The target is an SCP-2 sterol transfer family protein from Actinomycetes.

Target sequence: MGVFKDEDEVYRYLGKIFQVSLADPELGPKLRKVGSVLKLNQTDPESTIVIDFGEGVVQLGREGGTPVTRPIDAELEMLADTAHRFWLGKVNVALAMARGQIKTKGKVSAVMKVVPITKPLFGTYEDILREAGRADLVDAVN

Starting antibody Fv, numbered sequentially along each chain: VH: QVQLQESGPGLVKPSQTLSLTCSFSGFSLSSRIIMVGWIRQPSGKGLEWLAYINYKDTKYYNPSLKSRLTISKDTSKNQVSLKITSVTAADTAVYFCARAYGGKLDYWGQGTLVTVSS VL: DIQMTQSTSSLSASVGDRVTITCRASQRISTLLAWYQQKPGKAVKLLIYYISSLQSGVPSRFSGSGSGTDYTLTISSLQQEDFATYFCQQEFNGPVTFGQGTKLEIK

The predicted pose of the binder on its target:
């Protein structure tokens, strides 16, 4: 059983960090310049996040809200726990890809351009969890 | 219970420096996702963003006013201050402080009126 | 800088009406669009953030939508307490900017 009980929790926290990253006055412009369009498919629970960093669009789940309209550069598949561990700074993306923990289809470079820009957000993700009263999700990661 | 409250001089003479203080409670400016900022509204007009300050003392200013604005914080007192130099009648407005959380201004003070008049 | 335009400065409606307030950006913007309610003598309230997410404690009759340059705030069944001025706000490119406001007057 993973750390998230349902896809709404995934969107509440993993979706939020993407939205917050785009609103960050320093990191947002860097992410927009890179401009990758990524589709993230999580399992356990099943969930989907599509991000157009170039246009600053985060699409959470199926329908409603603002859809991503540009072509997907890369599609990733991973456990929701792996995505969670990444935002806590516990996952090396290249190693996780090599070990099959993150499966990638499309332009791997589009993923790898984003990864270094996200490092300052690891503390922000932890702050989001603690401020929501969910320090248990931080502690659930060994 | 997030709360913010502005305090200011009420009346300032032209060419002087306007000084404002925002006192807040229910959160800390040590959080990486939070900024505190200033927005003003002239009577009967729209809102104009002035400045933000974040946990590491990074400061963001409205470019049209940047040369006259100074934002600062005192983390130990949970206060954020704004100074506007060389004020004119155009600076007469209600001044709000607000919390920015992840790009949204989720809590605002009640505002304080500052009038610039001879 | 991105200019936000609310073409309707004042709008009259009756209790129970469906009301739509529009906001147009001078260029395409991101999901970082918000709506605020301002009543005289009261603190400004956040209603909607990230285009369509409802702020905690805001009644479900409020909703937001839009993409690209065109955004709307909808009140599905207008209540007496909804008399106020409504502002949109963006924070995608350049300085934070607000729409000029739409004053909602109840007949």

All structures and binding changes described here are computed predictions, not measurements.

## Trial 1: VL S30->G

VL S30, in CDR-L1, rested against target G56 and was replaced by glycine. Computed binding went up sharply, making this the best design so far. G30 formed a backbone-to-backbone hydrogen bond with target E55, while VL T31 gained a hydrogen bond to target Q19 and VL F92 reached target G56. Glycine's small size and flexibility probably let the two backbones fit together more closely.

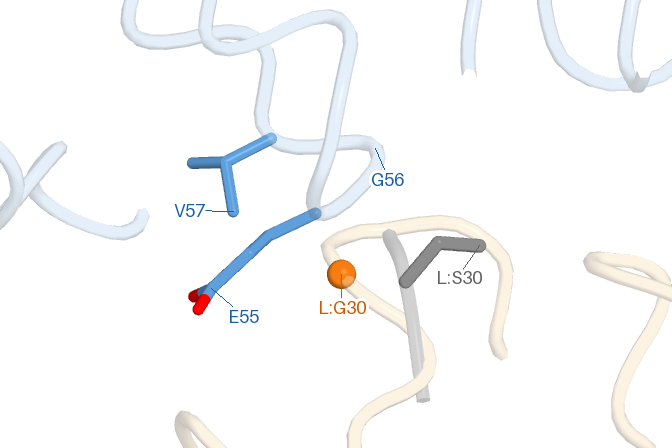
VL S30->G with target E55, G56 and V57, showing the old side chain in gray, the new residue in orange and target residues in blue. These views use one predicted model apiece and draw its polar contacts as dashes; the description keeps to bonds found in a majority of the models.

## Trial 2: VL I51->L and F92->Y

VL I51, in CDR-L2, touched target T66. VL F92, in CDR-L3, lay against target R32, E55 and G56, and hydrogen-bonded to that arginine through its backbone. With leucine and tyrosine in their places, predicted binding was essentially unchanged, and neither was kept. L51 only grazed T66, and Y92 held on to R32 alone. VL T31 traded its bond with target Q19 for one with the backbone of target V58, so gains and losses may have balanced.

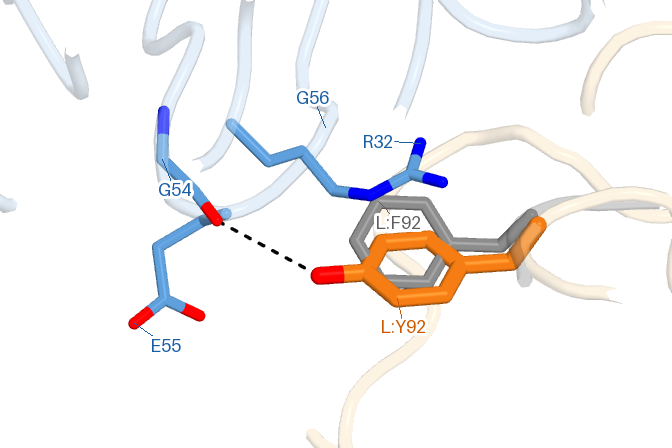
VL F92->Y with target R32, G54, E55 and G56.

## Trial 3: VL L32->F

In CDR-L1, VL L32 sat against L22 and A23 on a target helix. Enlarging it to phenylalanine was disfavored by the calculation, so leucine stayed. The ring added contacts with target Q19 and G56, but the hydrogen bonds from VL G30 to target E55 and from VL T31 to target Q19 disappeared. The extra bulk seems to have crowded its neighbors.

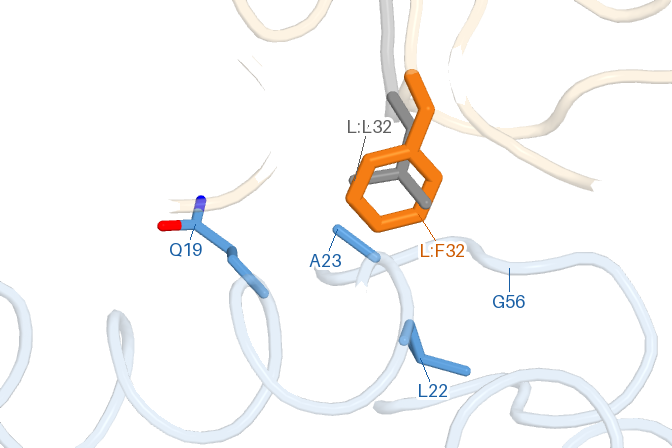
VL L32->F with target Q19, L22, A23 and G56.

## Trial 4: VH R32->H

VH R32, in CDR-H1, lay along target G123, T124 and D127, holding D127 with a salt bridge and a backbone hydrogen bond. Histidine was predicted to be harmful and was dropped. It hydrogen-bonded to target T124 and the P120 backbone but let go of D127. VH S31 switched from target E131 to D127, while VH R99 and Y101 engaged E131. These adjustments apparently could not replace arginine's reach and positive charge.

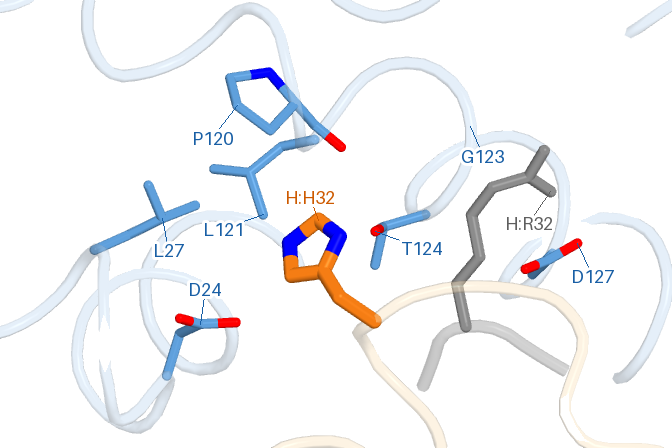
VH R32->H with nearby target residues including P120, G123, T124 and D127.

## Trial 5: VL T31->N and F92->Y

VL T31, in CDR-L1, hydrogen-bonded to target Q19 and the G56 backbone and touched V57 and T66. It became asparagine, while VL F92, against target R32, E55 and G56, again became tyrosine. Computed binding held level, and the pair was set aside. N31 kept the backbone pairing with G56 and bonded to the target V58 backbone, but lost Q19. Y92 exchanged its E55 and G56 contacts for a bond to the target G54 backbone. These were plausibly even trades.

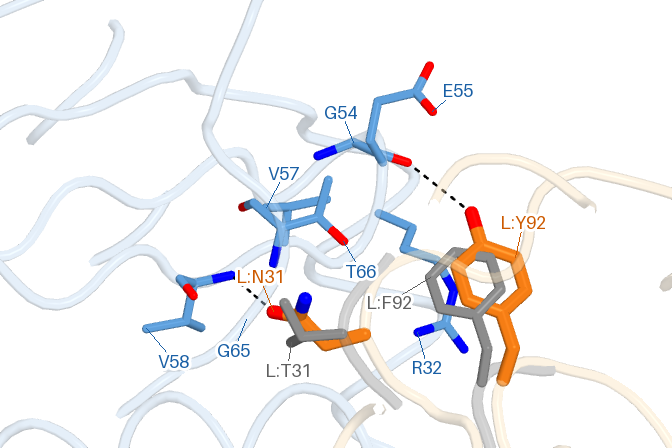
VL T31->N and F92->Y with target residues including R32, G54, V57 and V58.

## Trial 6: VH I33->V

VH I33, in CDR-H1, nestled among V20, T124 and I128, a largely hydrophobic patch on the target's helices. Trimming it to valine improved predicted binding and gave a new best design so far. V33 touched the same three residues, so the contacts do not explain the gain. A side chain one carbon smaller may simply fit with less strain.

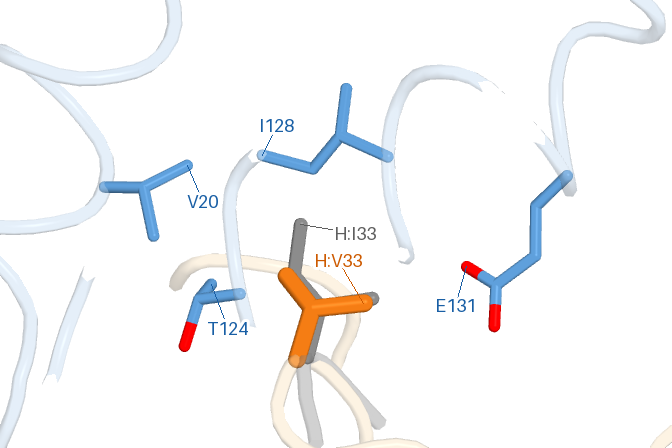
VH I33->V with target V20, T124, I128 and E131.

## Trial 7: VL I51->Y

VL I51, by now only brushing target T66, was changed to tyrosine. The mutation was predicted to be harmless but brought no benefit, and isoleucine remained. Y51 found no lasting contact with the target, suggesting that this position lies at the edge of the interface.

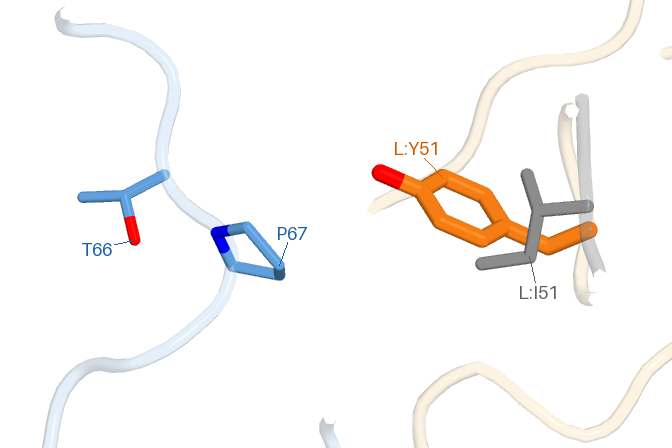
VL I51->Y with target T66 and P67.

## Trial 8: VH S31->N

VH S31, in CDR-H1, made a hydrogen bond to target E131. Asparagine left predicted binding about where it was and was not adopted. N31 gave up that bond and leaned on target D127 instead. The serine's bond may be worth little, as is common where water competes for the same groups.

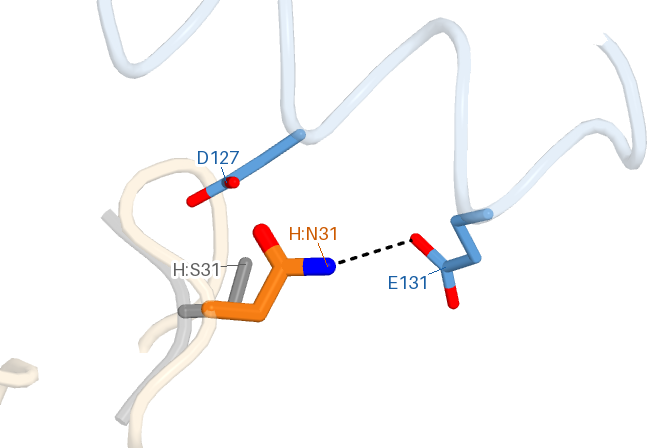
VH S31->N with target D127 and E131.

## Trial 9: VL Y50->R

VL Y50, in CDR-L2, lay against target Q19 and was replaced by arginine. The calculation had no clear preference, so tyrosine stayed. R50 still touched Q19 and also reached target L60, while VL F92 lost contact with target G56. Arginine's long side chain could apparently cover Q19 much as the ring did.

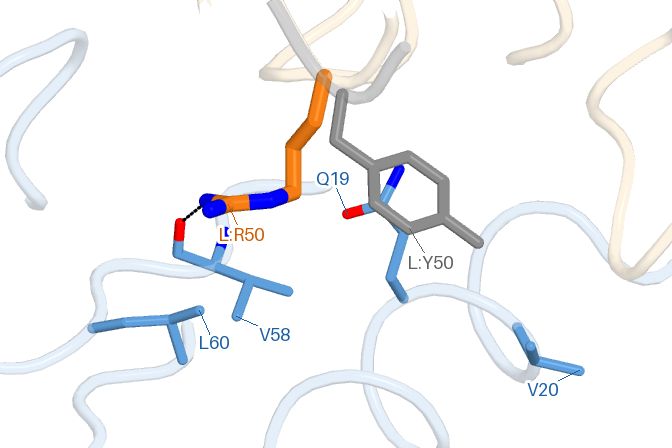
VL Y50->R with target Q19, V20, V58 and L60.

## Trial 10: VL L32->F

Phenylalanine was tried again in place of VL L32, still against target L22 and A23, this time with VH V33 present. Computed binding went down, and the mutation was discarded. The ring once more reached target Q19 and G56, while VL T31 lost its hydrogen bond to Q19 and VL N93 lost one to target R32. Both attempts suggest that added packing came at the expense of surrounding polar contacts.

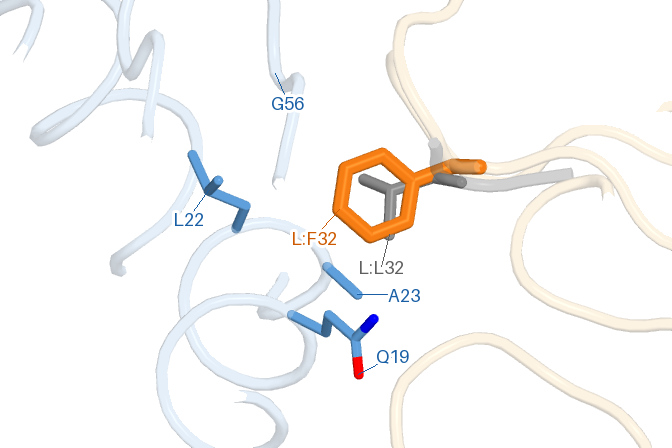
VL L32->F beside target Q19, L22, A23 and G56.

## Trial 11: VH R32->Y

VH R32, resting on target G123 and T124 and paired with D127, next became tyrosine. Predicted binding was greatly reduced, and arginine was retained. Y32 preserved the packing and the backbone hydrogen bond, but the salt bridge was gone and VH V33 no longer touched target I128. Histidine had lost the same bridge, which points to the charge pair as arginine's main contribution.

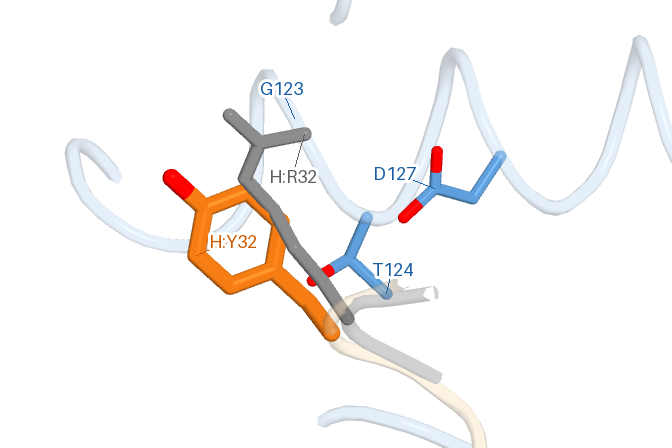
VH R32->Y with target G123, T124 and D127.

## Trial 12: VL E91->G and G94->L

Two CDR-L3 residues changed together: VL E91, which skimmed target A23, became glycine, and VL G94, which had no consistent partner, became leucine. The pair was favored by the calculation and joined the best design so far. G91 remained marginal, while L94 settled onto target P25. VH Y101 gained contact with target K16 and VL R28 formed a salt bridge with target E55, though VL F92 left E55 and G56. Covering the nonpolar proline may have helped, as may removing the glutamate; neither mutation was tested alone.

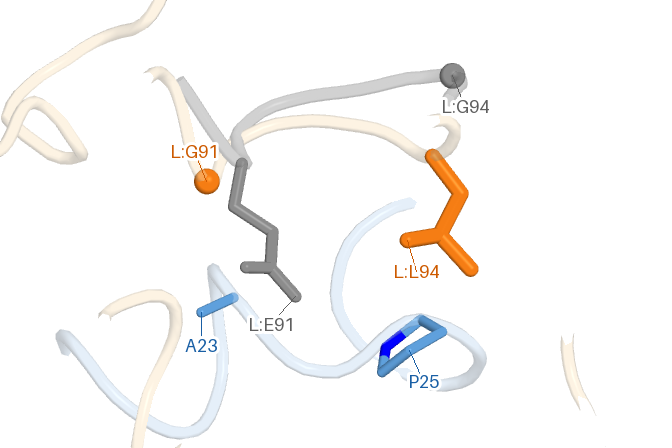
VL E91->G and G94->L with target A23 and P25.

## Trial 13: VH Y101->H

VH Y101, in CDR-H3, leaned against target K16. With histidine there, computed binding scarcely moved, and tyrosine was kept. H101 left K16 and hydrogen-bonded to target E131, so a polar contact seems to have stood in for a packing one.

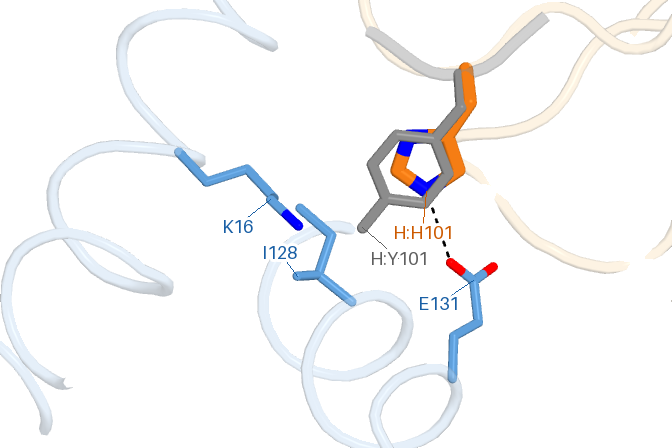
VH Y101->H with target K16, I128 and E131.

## Trial 14: VH F27->W and VL T31->E

VH F27, in CDR-H1, had only a glancing contact with target E131. VL T31 bonded to target Q19 and the backbones of G56 and V58, and touched V57. Substituting tryptophan and glutamate was predicted to be neutral, and neither was carried forward. W27 made no stable contact. E31 kept bonds to Q19, G56 and V58 and added one to target T66. The preserved backbone pairing with G56 may matter more than the side chain.

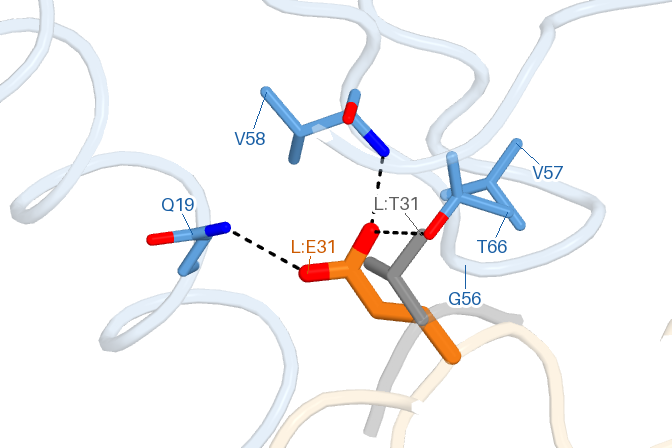
VL T31->E with target Q19, G56, V57, V58 and T66.

## Trial 15: VH Y60->V and VL G30->D

VH Y60, in CDR-H2, covered target P25 and E26 and hydrogen-bonded to E26, while VL G30 paired with the target E55 backbone. Changing them to valine and aspartate was strongly disfavored by the calculation, and both were rejected. V60 touched only P25, though VH K56 and T58 picked up E26. D30 lost the E55 bond and lay against target V57 and T66, and VL T31 lost its bond to target Q19 and its backbone pairing with G56. Aspartate probably disturbed the close fit beside an acidic loop, but losing the tyrosine could share the blame.

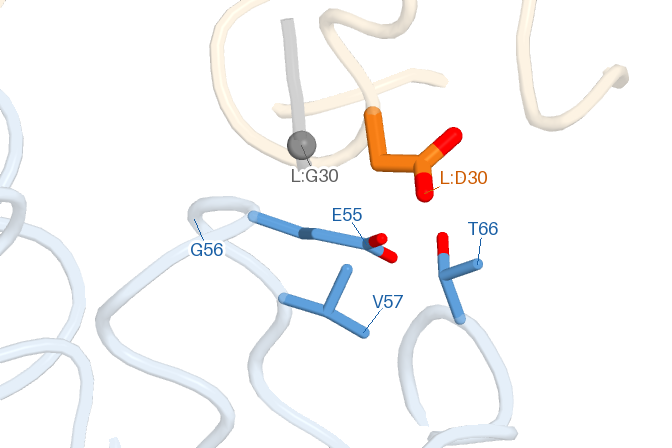
VL G30->D with target E55, G56, V57 and T66.

## Trial 16: VL L94->I

VL L94, resting on target P25, was swapped for its isomer isoleucine. Predicted binding was effectively unchanged, and leucine stayed. I94 covered the same proline, suggesting that the exact branching of this hydrophobic side chain matters little.

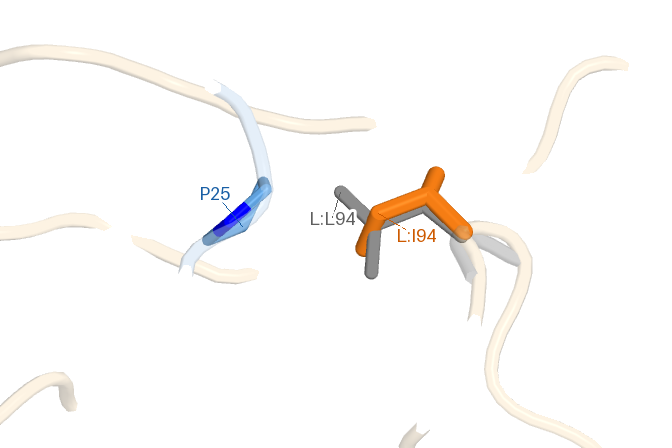
VL L94->I with target P25.

## Trial 17: VL T31->Q and G91->S

VL T31, bonded to target Q19, G56 and V58, became glutamine, and VL G91, just within reach of target A23, became serine. The calculation treated the pair as neutral, and it was not kept. Q31 maintained backbone contacts with G56 and V58 but lost Q19, S91 stayed peripheral, and VH Y101 left target K16. Again, the intact backbone pairing may explain the tolerance.

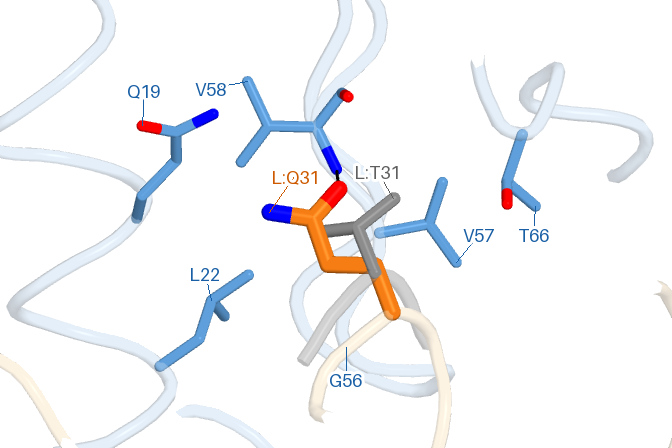
VL T31->Q with target residues including Q19, G56, V57 and V58.

## The final design

The best design overall came from trial 12 and carried VH I33->V with VL S30->G, E91->G and G94->L. Its predicted binding was greatly improved over the start, and its interface was modelled with confidence.

Final sequences: VH: QVQLQESGPGLVKPSQTLSLTCSFSGFSLSSRVIMVGWIRQPSGKGLEWLAYINYKDTKYYNPSLKSRLTISKDTSKNQVSLKITSVTAADTAVYFCARAYGGKLDYWGQGTLVTVSS VL: DIQMTQSTSSLSASVGDRVTITCRASQRIGTLLAWYQQKPGKAVKLLIYYISSLQSGVPSRFSGSGSGTDYTLTISSLQQEDFATYFCQQGFNLPVTFGQGTKLEIK

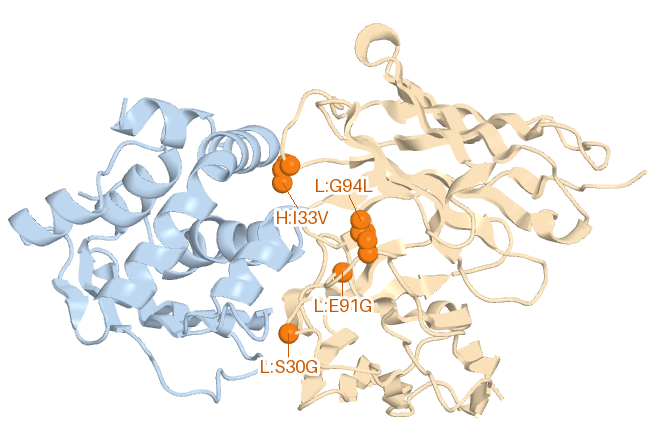
The final complex, with the target in pale blue, the binder in pale orange and side chains that differ from the start as orange spheres.

## What this target wants from a binder

The predictions favor a close backbone fit between CDR-L1 and target E55 through V58. Glycine at VL 30 gave the largest computed gain, while VL 31 accepted several polar side chains in variants that preserved its pairing with target G56. VL 32 suited leucine better than the bulkier phenylalanine.

On the helical side, the predictions favor arginine at VH 32 to pair with target D127, and a compact valine at VH 33 against target V20, T124 and I128. Around target P25, they support leucine or isoleucine at VL 94 alongside a small residue at VL 91, and keeping VH Y60, although those contributions were not isolated. VL 50, VL 51, VH 31 and VH 101 tolerated the substitutions tried.

The changes to avoid, by these calculations, are removing the positive charge facing target D127, crowding VL 32, and combining aspartate at VL 30 with a shortened VH 60.